# Substitutions in a nanobody against a DUF4296 domain-containing protein

The target was a DUF4296 domain-containing protein from unclassified Pelagibacteraceae.

Target sequence: MRKIFLLILVFFYNNLFAYNEDEIICVATYELAIDFFIQMKDEKTSQDIFLRKQELLNKYEEGHFPSEDIEFMRTEIHYAWSNNFDFLPPILENCIKNVK

Starting nanobody, numbered sequentially along the chain: EVQLVESGGGLVEAGGSLRLSCVASGLTFSDYGMAWFRQVPGQEREFVSHIYRAGVLKYYADSVKGRFTISRDNAKNAMYLQMNELKPDDTAVYYCAARRWTRRHSRDPDSYRFWGQGTQVTVSS

A model of the two together, with the target as the first chain:
């Protein structure tokens, strides 16, 4: 009974930690978009996107942020983006509408 | 038991089209990233395409970009590969594969936990 309970806690903890690929993709996308709108001198849009990013990150306890996953995902998006300049807007739109 | 089952393979002339399907059972499909790989006997599996769980972010090998389109329907537990402008070099066994999020490149076959049995695609010249 106690061994099963400990296994359940480990699985539950890991799931709380890790697993929403959509959130990782969207935080990385928001970071890229913030940089873009800062360069365009659109402070209002960059601030709105920053707040959306923070709302997603609030699901994680401090110290359990998936910062390495987010950094890796920025690299994947950048690599995929090298041949498609229209790549960012569809992902950003999906994040704003469908990922909370 | 997790099962991934491919279908839609066959013989087609160069320049033709095929549509592959992969139907999954025994897992929560919408939690998984999905990919197509292909293999010619005596060679290692080659990455073809990956689709992330939401169906928006996609990645293609350079050799198929512009000709192949990956898609998924999470309500049907299915993934698809539309293959257009087929070439003899596309001849292979095509496998679907599934993984949960990991910090490994989507083109890395070792990052995928579940694999289908494969479907043969043969493109005649």
């Amino acid at each position: 009974m106690r061994k099963i309970f400990l296994l359940i806690l480990v699985f539950f903890y890991n799931n709380l930690f890790a697993y929403n690929e959509d959130e990782i993709i969207c935080v990385a996308t928001y970071e890229l978009a913030i940089d873009f709108f800062i360069q365009m001198k659109d402070e209002k849009t960059s601030q709105d996107i920053f707040l959306r990013k923070q709302e997603l990150l609030n699901k994680y306890e401090e110290g359990h942020f998936p910062s390495e996953d987010i950094e890796f995902m920025r690299t994947e998006i950048h690599y995929a983006w090298s041949n498609n300049f229209d790549f960012l807007p569809p992902i950003l739109e999906n994040c704003i509408k469908n990922v909370k | 038991e997790v099962q991934l089952v491919e279908s839609g393979g066959g013989l087609v002339e160069a320049g033709g089209s095929l549509r592959l399907s992969c139907v999954a059972s025994g897992l929560t499909f919408s939690d998984y990233g999905m990919a197509w790989f292909r293999q010619v006997p005596g060679q290692e599996r080659e990455f073809v395409s990956h689709i992330y769980r939401a169906g928006v972010l996609k990645y293609y090998a350079d050799s198929v970009k512009g000709r192949f389109t990956i898609s998924r329907d999470n309500a049907k537990n299915a993934m698809y590969l539309q293959m257009n402008e087929l070439k003899p070099d596309d001849t292979a066994v095509y496998y679907c594969a599934a993984r949960r999020w990991t910090r490994r490149h989507s083109r890395d076959p070792d990052s995928y936990r579940f694999w289908g049995q494969g479907t043969q695609v043969t493109v005649s010249s």

All structures were predicted and all binding outcomes inferred from them; nothing was measured.

## A54N

A54N, in the binder's CDR2, was flagged as probably tighter in predicted binding than the starting design. Ala54 had only grazed the target's Asp22 and Asn94, and Asn54 kept those light contacts while also reaching Ile25. Elsewhere, binder Arg53 and Trp101 lost hydrogen bonds, so the contacts did not readily explain the gain. The variant became the current lead.

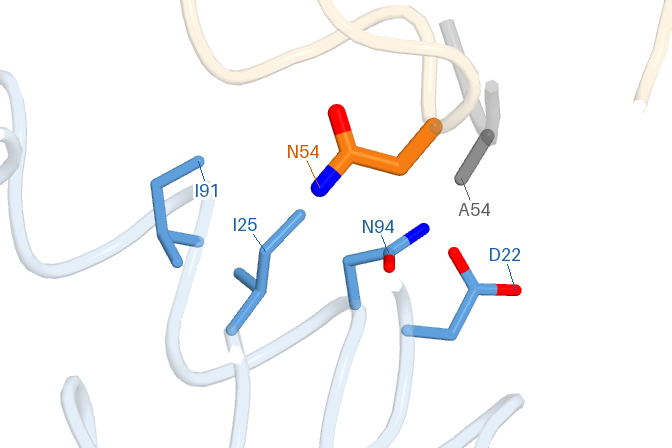
A54N, with the old side chain in gray, the new one in orange, and target residues Asp22, Ile25, Ile91 and Asn94 in blue. Each close-up shows one of several predicted models, with close polar atoms joined by dashes; the text goes by what most predictions agree on, which may be fewer bonds.

## R103Y

Predicted binding strength for the R103Y variant was far lower than for the current lead. In CDR3, Arg103 had formed salt bridges with the target's Glu68 and Asp69 and rested against Phe72. With tyrosine there, the binder could not be placed reliably, probably because a neutral ring could not replace a positive charge beside this acidic patch. Arg103 stayed.

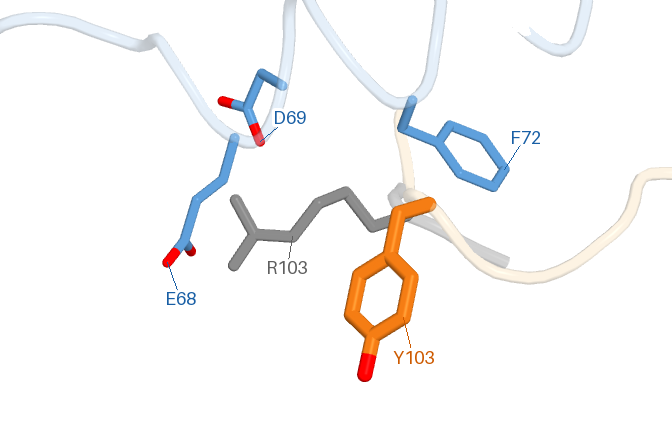
R103Y laid onto the earlier design's pose, with target Glu68, Asp69 and Phe72.

## Y52R + Y59K

The modelled grip of the Y52R + Y59K variant loosened sharply. In CDR2, Tyr52 had lain against the target's Ile25 and Met73, Tyr59 had covered Tyr79 and Ala80, and both had hydrogen-bonded to Glu76. The variant gave no dependable complex and was dropped. Flexible, charged side chains seemed poor replacements for rings on these nonpolar surfaces, although neither substitution was tested alone.

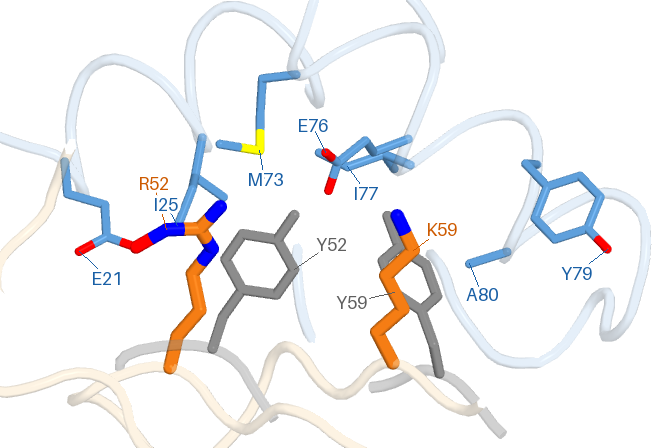
Y52R + Y59K, with target residues including Ile25, Met73, Glu76, Tyr79 and Ala80.

## R53V + V56I

The R53V + V56I form of the binder was predicted to grip the target more tightly. Val53 gave up arginine's salt bridge with target Asp22, but sat against Glu21 and Asp22 and made a backbone hydrogen bond to Glu21. Further along CDR2, Ile56 met the target's Pro90, Ile91 and Asn94, as valine had.

Binder Trp101 also regained contact with target Ile24 and a hydrogen bond to Asp69, while binder Leu57 and Lys65 lost contact with Phe87 and Asn83, respectively. The loops may have settled more favorably, but neither substitution could be credited alone. Both entered the current lead.

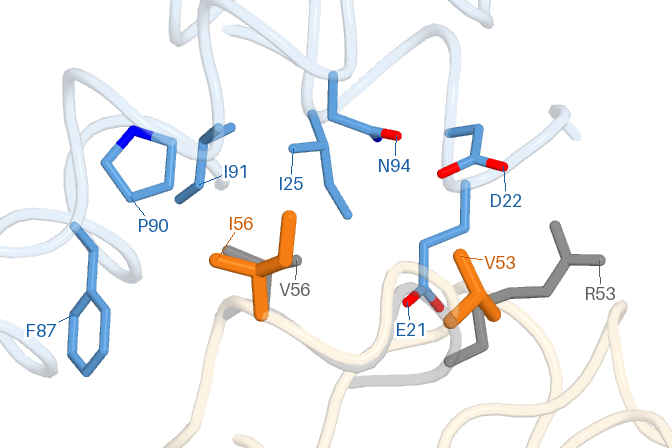
R53V + V56I, with target residues including Glu21, Asp22, Pro90, Ile91 and Asn94.

## W101H

The prediction flagged W101H as probably looser than the current lead. Trp101, in CDR3, had spanned the target's Glu21, Ile24, Asp69, Phe72 and Met73, with a hydrogen bond to Asp69. Histidine reached only Glu21 and Ile24, and binder Arg103 also came away from Phe72. The smaller, more polar ring apparently could not fill this site between helices, and tryptophan was kept.

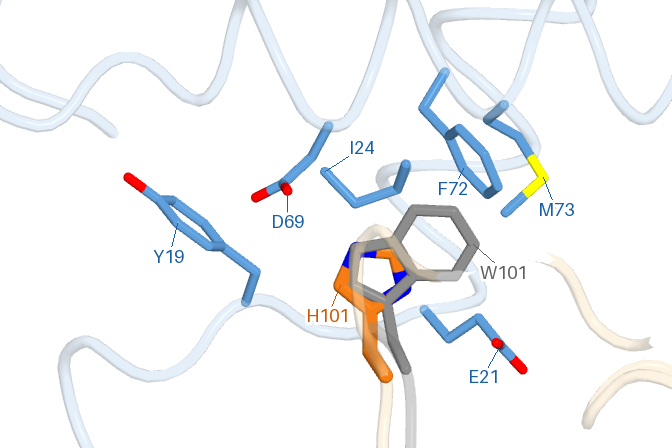
W101H, with target residues including Glu21, Ile24, Asp69, Phe72 and Met73.

## R104L

Computed binding strength for the R104L variant was lower than for the current lead. Arginine and leucine at this CDR3 position each only brushed the target's Phe72, so direct contacts did not explain the result. Removing a positive charge near an acidic surface may have mattered. The substitution was not kept.

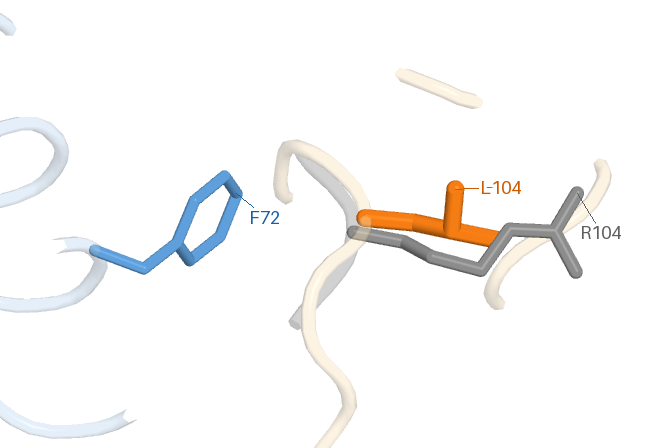
R104L beside target Phe72.

## T102D + S106K

With T102D + S106K, both in CDR3, the predicted grip on the target loosened. Thr102 had lightly touched target Phe72, whereas Asp102 found no lasting contact. Lys106 replaced serine's backbone hydrogen bond to target Glu76 with a salt bridge, and binder Leu57 gained contact with Ile25. Repulsion between aspartate and the acidic site, or loss of the backbone bond, could have outweighed these gains. The current lead stood.

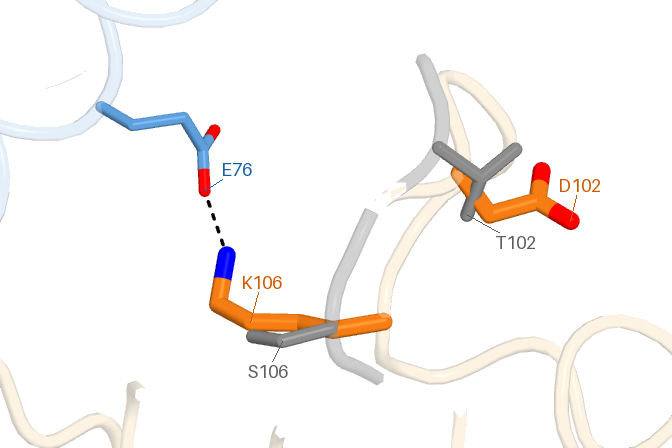
T102D + S106K, with target Glu76.

## I56W + R107I

The I56W + R107I form was expected to hold the target less tightly than the current lead. Binder Ile56 had fitted against the target's Pro90, Ile91 and Asn94, but tryptophan retained only Asn94, suggesting that it was too bulky for the spot. In CDR3, Ile107 lost arginine's faint contact with target Tyr79 along with its charge, although binder His105 now met Tyr79. Either substitution could have been responsible, and both were dropped.

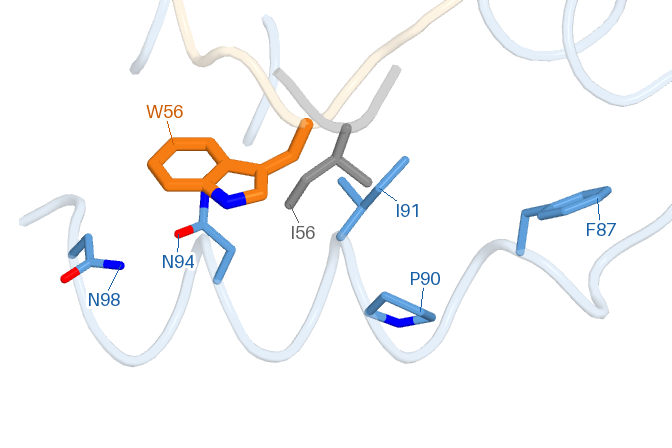
I56W, with target Phe87, Pro90, Ile91, Asn94 and Asn98.

## W101Y + R103S

W101Y + R103S was flagged in the modelling as probably far looser than the current lead. It shrank the binder ring that had stretched from target Glu21 to Met73 and removed the charge that had paired with Glu68 and Asp69. No trustworthy bound arrangement emerged. Given R103Y, losing arginine might have been enough, which left the effect of Tyr101 unresolved. Neither substitution was retained.

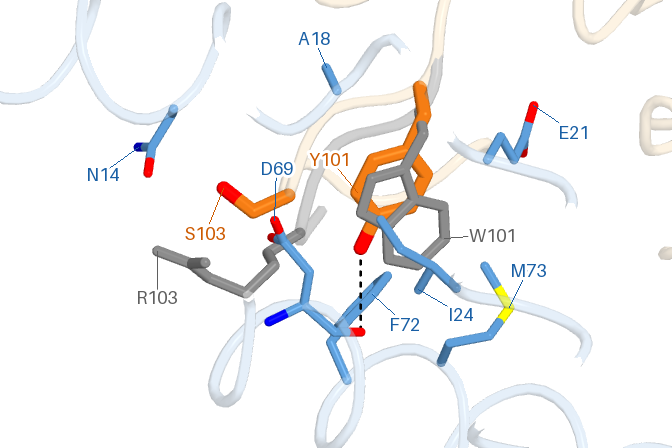
W101Y + R103S, with target residues including Glu21, Ile24, Asp69, Phe72 and Met73.

## Y52D

Modelled binding strength for the Y52D variant fell far below that of the current lead. Binder Tyr52 had covered the target's Ile25 and Met73 and hydrogen-bonded to Glu76; with aspartate, the binder's position became uncertain. The substitution plausibly both uncovered a nonpolar patch and put a negative charge near target Glu21 and Glu76. It was discarded.

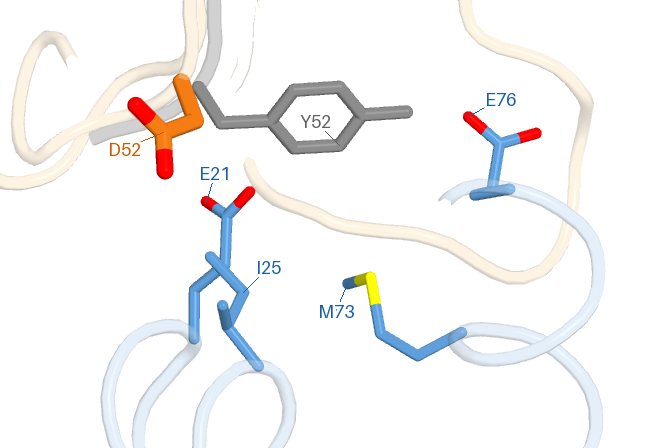
Y52D, with target Glu21, Ile25, Met73 and Glu76.

## Y52W

The computed grip of the Y52W variant on the target tightened. Trp52 kept tyrosine's contacts with target Ile25 and Met73 and extended to Glu21, while the hydrogen bond to Glu76 disappeared. Together with the aspartate and arginine variants, this suggested that broad aromatic coverage mattered more here than that polar bond. Trp52 joined the current lead.

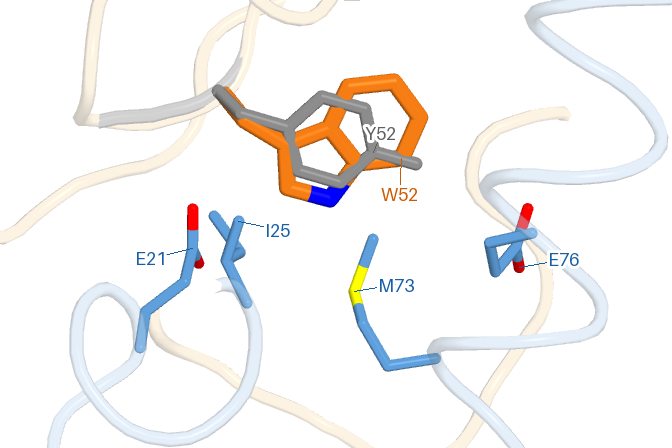
Y52W, with target Glu21, Ile25, Met73 and Glu76.

## W52Y + N54A

The W52Y + N54A form, which restored two starting residues, was predicted to grip far less tightly than the current lead. Tyr52 recovered its hydrogen bond to target Glu76 but lost Glu21, and Ala54 no longer skimmed Ile25 and Ile91. Reverting position 52 alone would simply have recreated the previous lead, so the large drop hinted that Asn54 contributed more than its faint contacts implied. Trp52 and Asn54 both stayed.

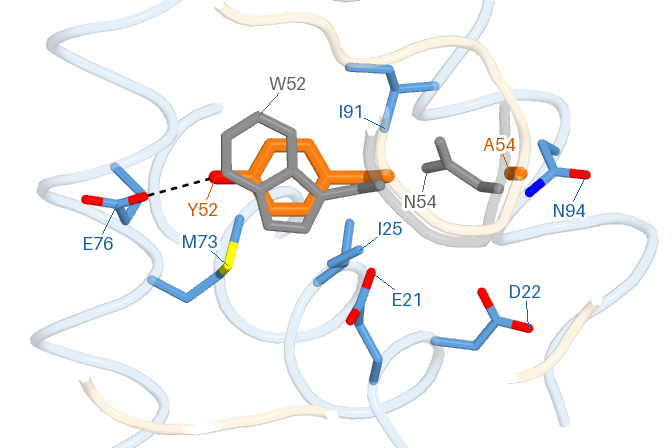
W52Y + N54A, with target Glu21, Asp22, Ile25, Met73, Glu76, Ile91 and Asn94.

## Y59W + T102V

The prediction marked Y59W + T102V as probably looser than the current lead. Trp59 lay on the target's Tyr79 and Ala80 just as tyrosine had, so the larger ring found no new partner. Val102 lost threonine's glancing contact with target Phe72, and binder Trp52 lifted off Met73. Extra bulk may have shifted CDR2, but the two effects could not be separated. The variant was set aside.

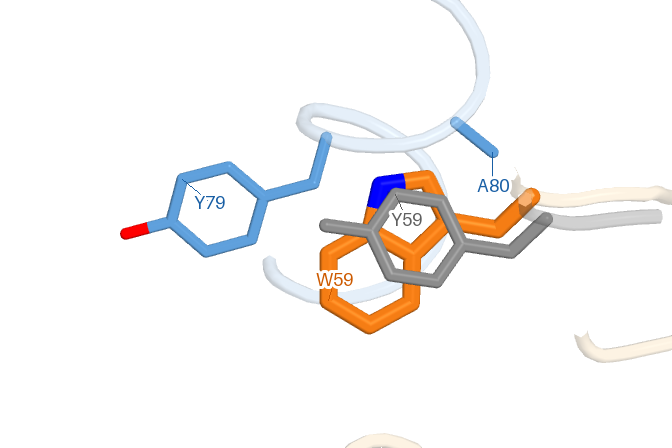
Y59W beside target Tyr79 and Ala80.

## I56V + H105P

Predicted binding strength for the I56V + H105P variant was higher than for the current lead. Val56 preserved the contacts with target Pro90, Ile91 and Asn94. In CDR3, Pro105 stayed against target Phe72 but lacked histidine's hydrogen bond to Glu76, and binder Val53 lost its backbone bond to Glu21.

These contacts did not account for the improvement. Proline might have stiffened the loop in a suitable shape, though it was not tested alone. Both substitutions were carried forward.

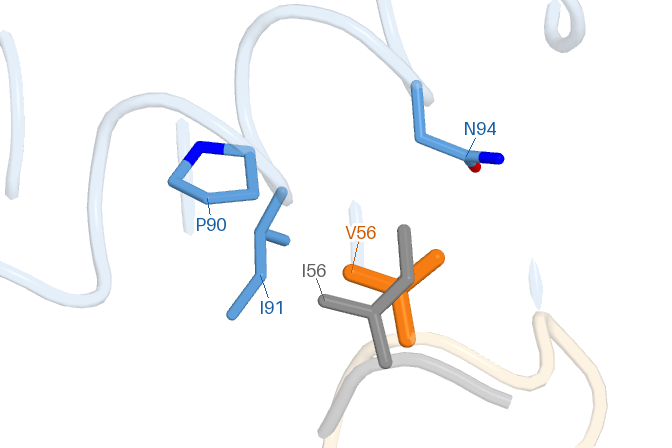
I56V, with target Pro90, Ile91 and Asn94.

## R100K + W101F

The modelled grip of the R100K + W101F variant neither tightened nor loosened appreciably. In CDR3, Lys100 only grazed target Glu21, as arginine had. Phe101 covered the same target residues as tryptophan, trading the hydrogen bond to Asp69 for a backbone bond to Glu21, while binder Trp52 lost contact with Glu21. Unlike histidine, a nonpolar phenyl ring seemed sufficient for this site, at least alongside Lys100. The current lead was unchanged.

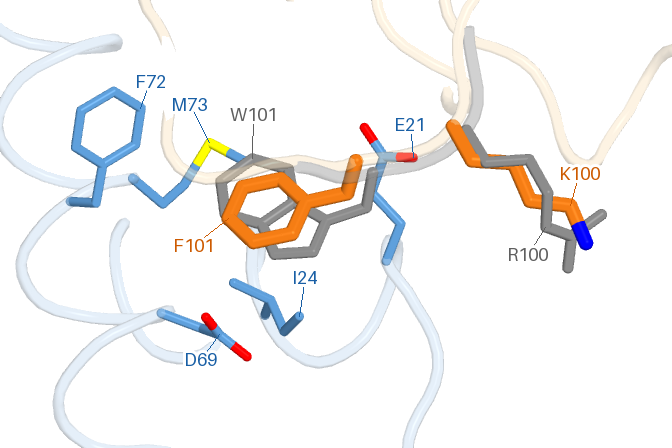
R100K + W101F, with target Glu21, Ile24, Asp69, Phe72 and Met73.

## Y59G + R103I

The Y59G + R103I form was computed to hold the target far less tightly than the current lead. Glycine removed the ring that had rested on target Tyr79 and Ala80, and isoleucine could not form arginine's salt bridges with Glu68 and Asp69. As with the other variants lacking Arg103, no convincing complex was obtained, so the separate cost of losing Tyr59 remained unknown. Both were rejected.

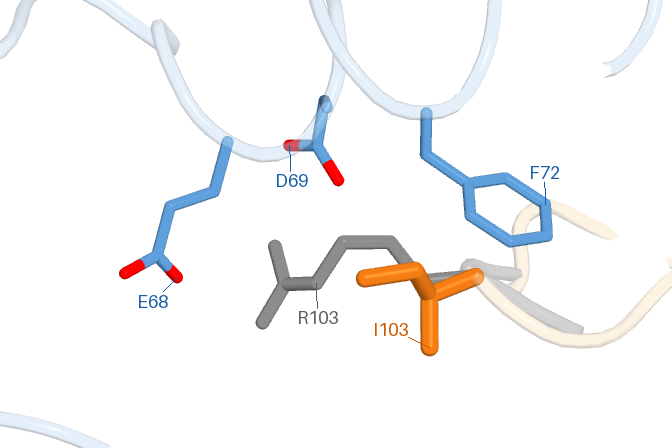
R103I laid onto the earlier design's pose, with target Glu68, Asp69 and Phe72.

## L57V

L57V was flagged as probably far looser in predicted binding than the current lead. In CDR2, Leu57 had nestled against the target's Ile77, Trp81 and Ile91, and with valine the binder had no reliable placement. Valine is also hydrophobic, but it is shorter and branches closer to the backbone, so it probably could not reach into this cluster. Leu57 was kept.

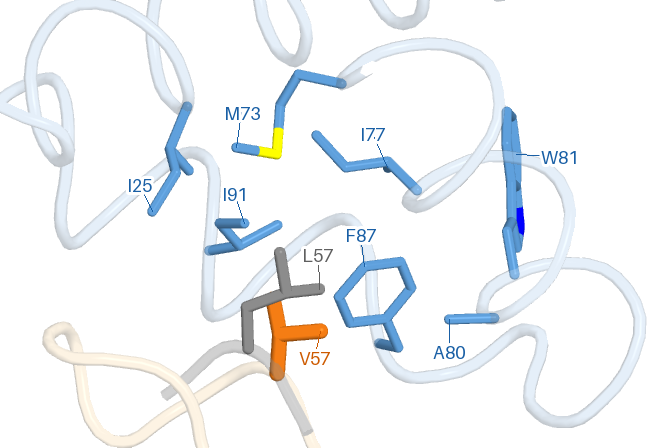
L57V, with target residues including Ile25, Ile77, Trp81, Phe87 and Ile91.

## Y52W + R53V + A54N + H105P

The best design overall was the lead produced by I56V + H105P. It differed from the start by Y52W + R53V + A54N + H105P, position 56 having returned to valine. It was predicted to bind far better than the starting nanobody, with moderate confidence in the modelled interface.

Final sequence: EVQLVESGGGLVEAGGSLRLSCVASGLTFSDYGMAWFRQVPGQEREFVSHIWVNGVLKYYADSVKGRFTISRDNAKNAMYLQMNELKPDDTAVYYCAARRWTRRPSRDPDSYRFWGQGTQVTVSS

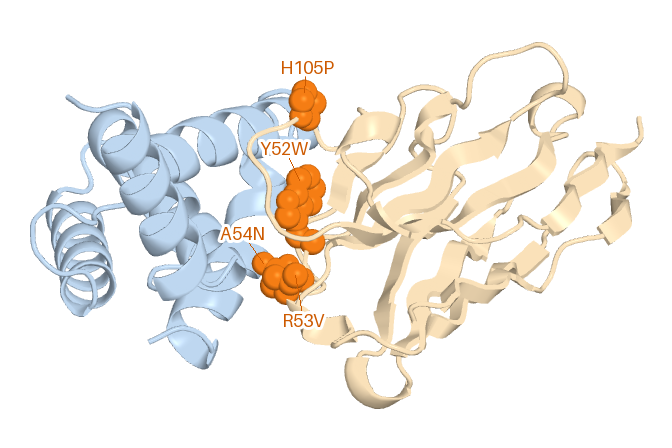
The whole final complex, with the target in pale blue, the binder in pale orange and the side chains that differ from the start as orange spheres.

## What the predictions favored

In the binder's CDR2, the predictions favored nonpolar side chains of well-matched size: tryptophan at 52 over target Ile25 and Met73, and leucine at 57 against Ile77, Trp81 and Ile91. Asparagine was preferred to alanine at 54. Paired substitutions gave less direct support for valine at 53, valine or isoleucine at 56, and tyrosine at 59 over target Tyr79 and Ala80.

In CDR3, they favored arginine at 103 beside target Glu68 and Asp69, and a hydrophobic aromatic at 101, either tryptophan or possibly phenylalanine. The best design also set Pro105 against target Phe72, with hydrogen bonds from Ser106 to target Glu76 and from framework Lys65 to target Ser82.

The predictions argued against aspartate at 52, a shorter side chain at 57, histidine at 101, and replacing Arg103 or Arg104 with the neutral residues tried. Tryptophan at 56 or 59 and changes at 102 were also disfavored, though only in pairs. An added salt bridge or hydrogen bond was not in itself a reliable sign of tighter predicted binding.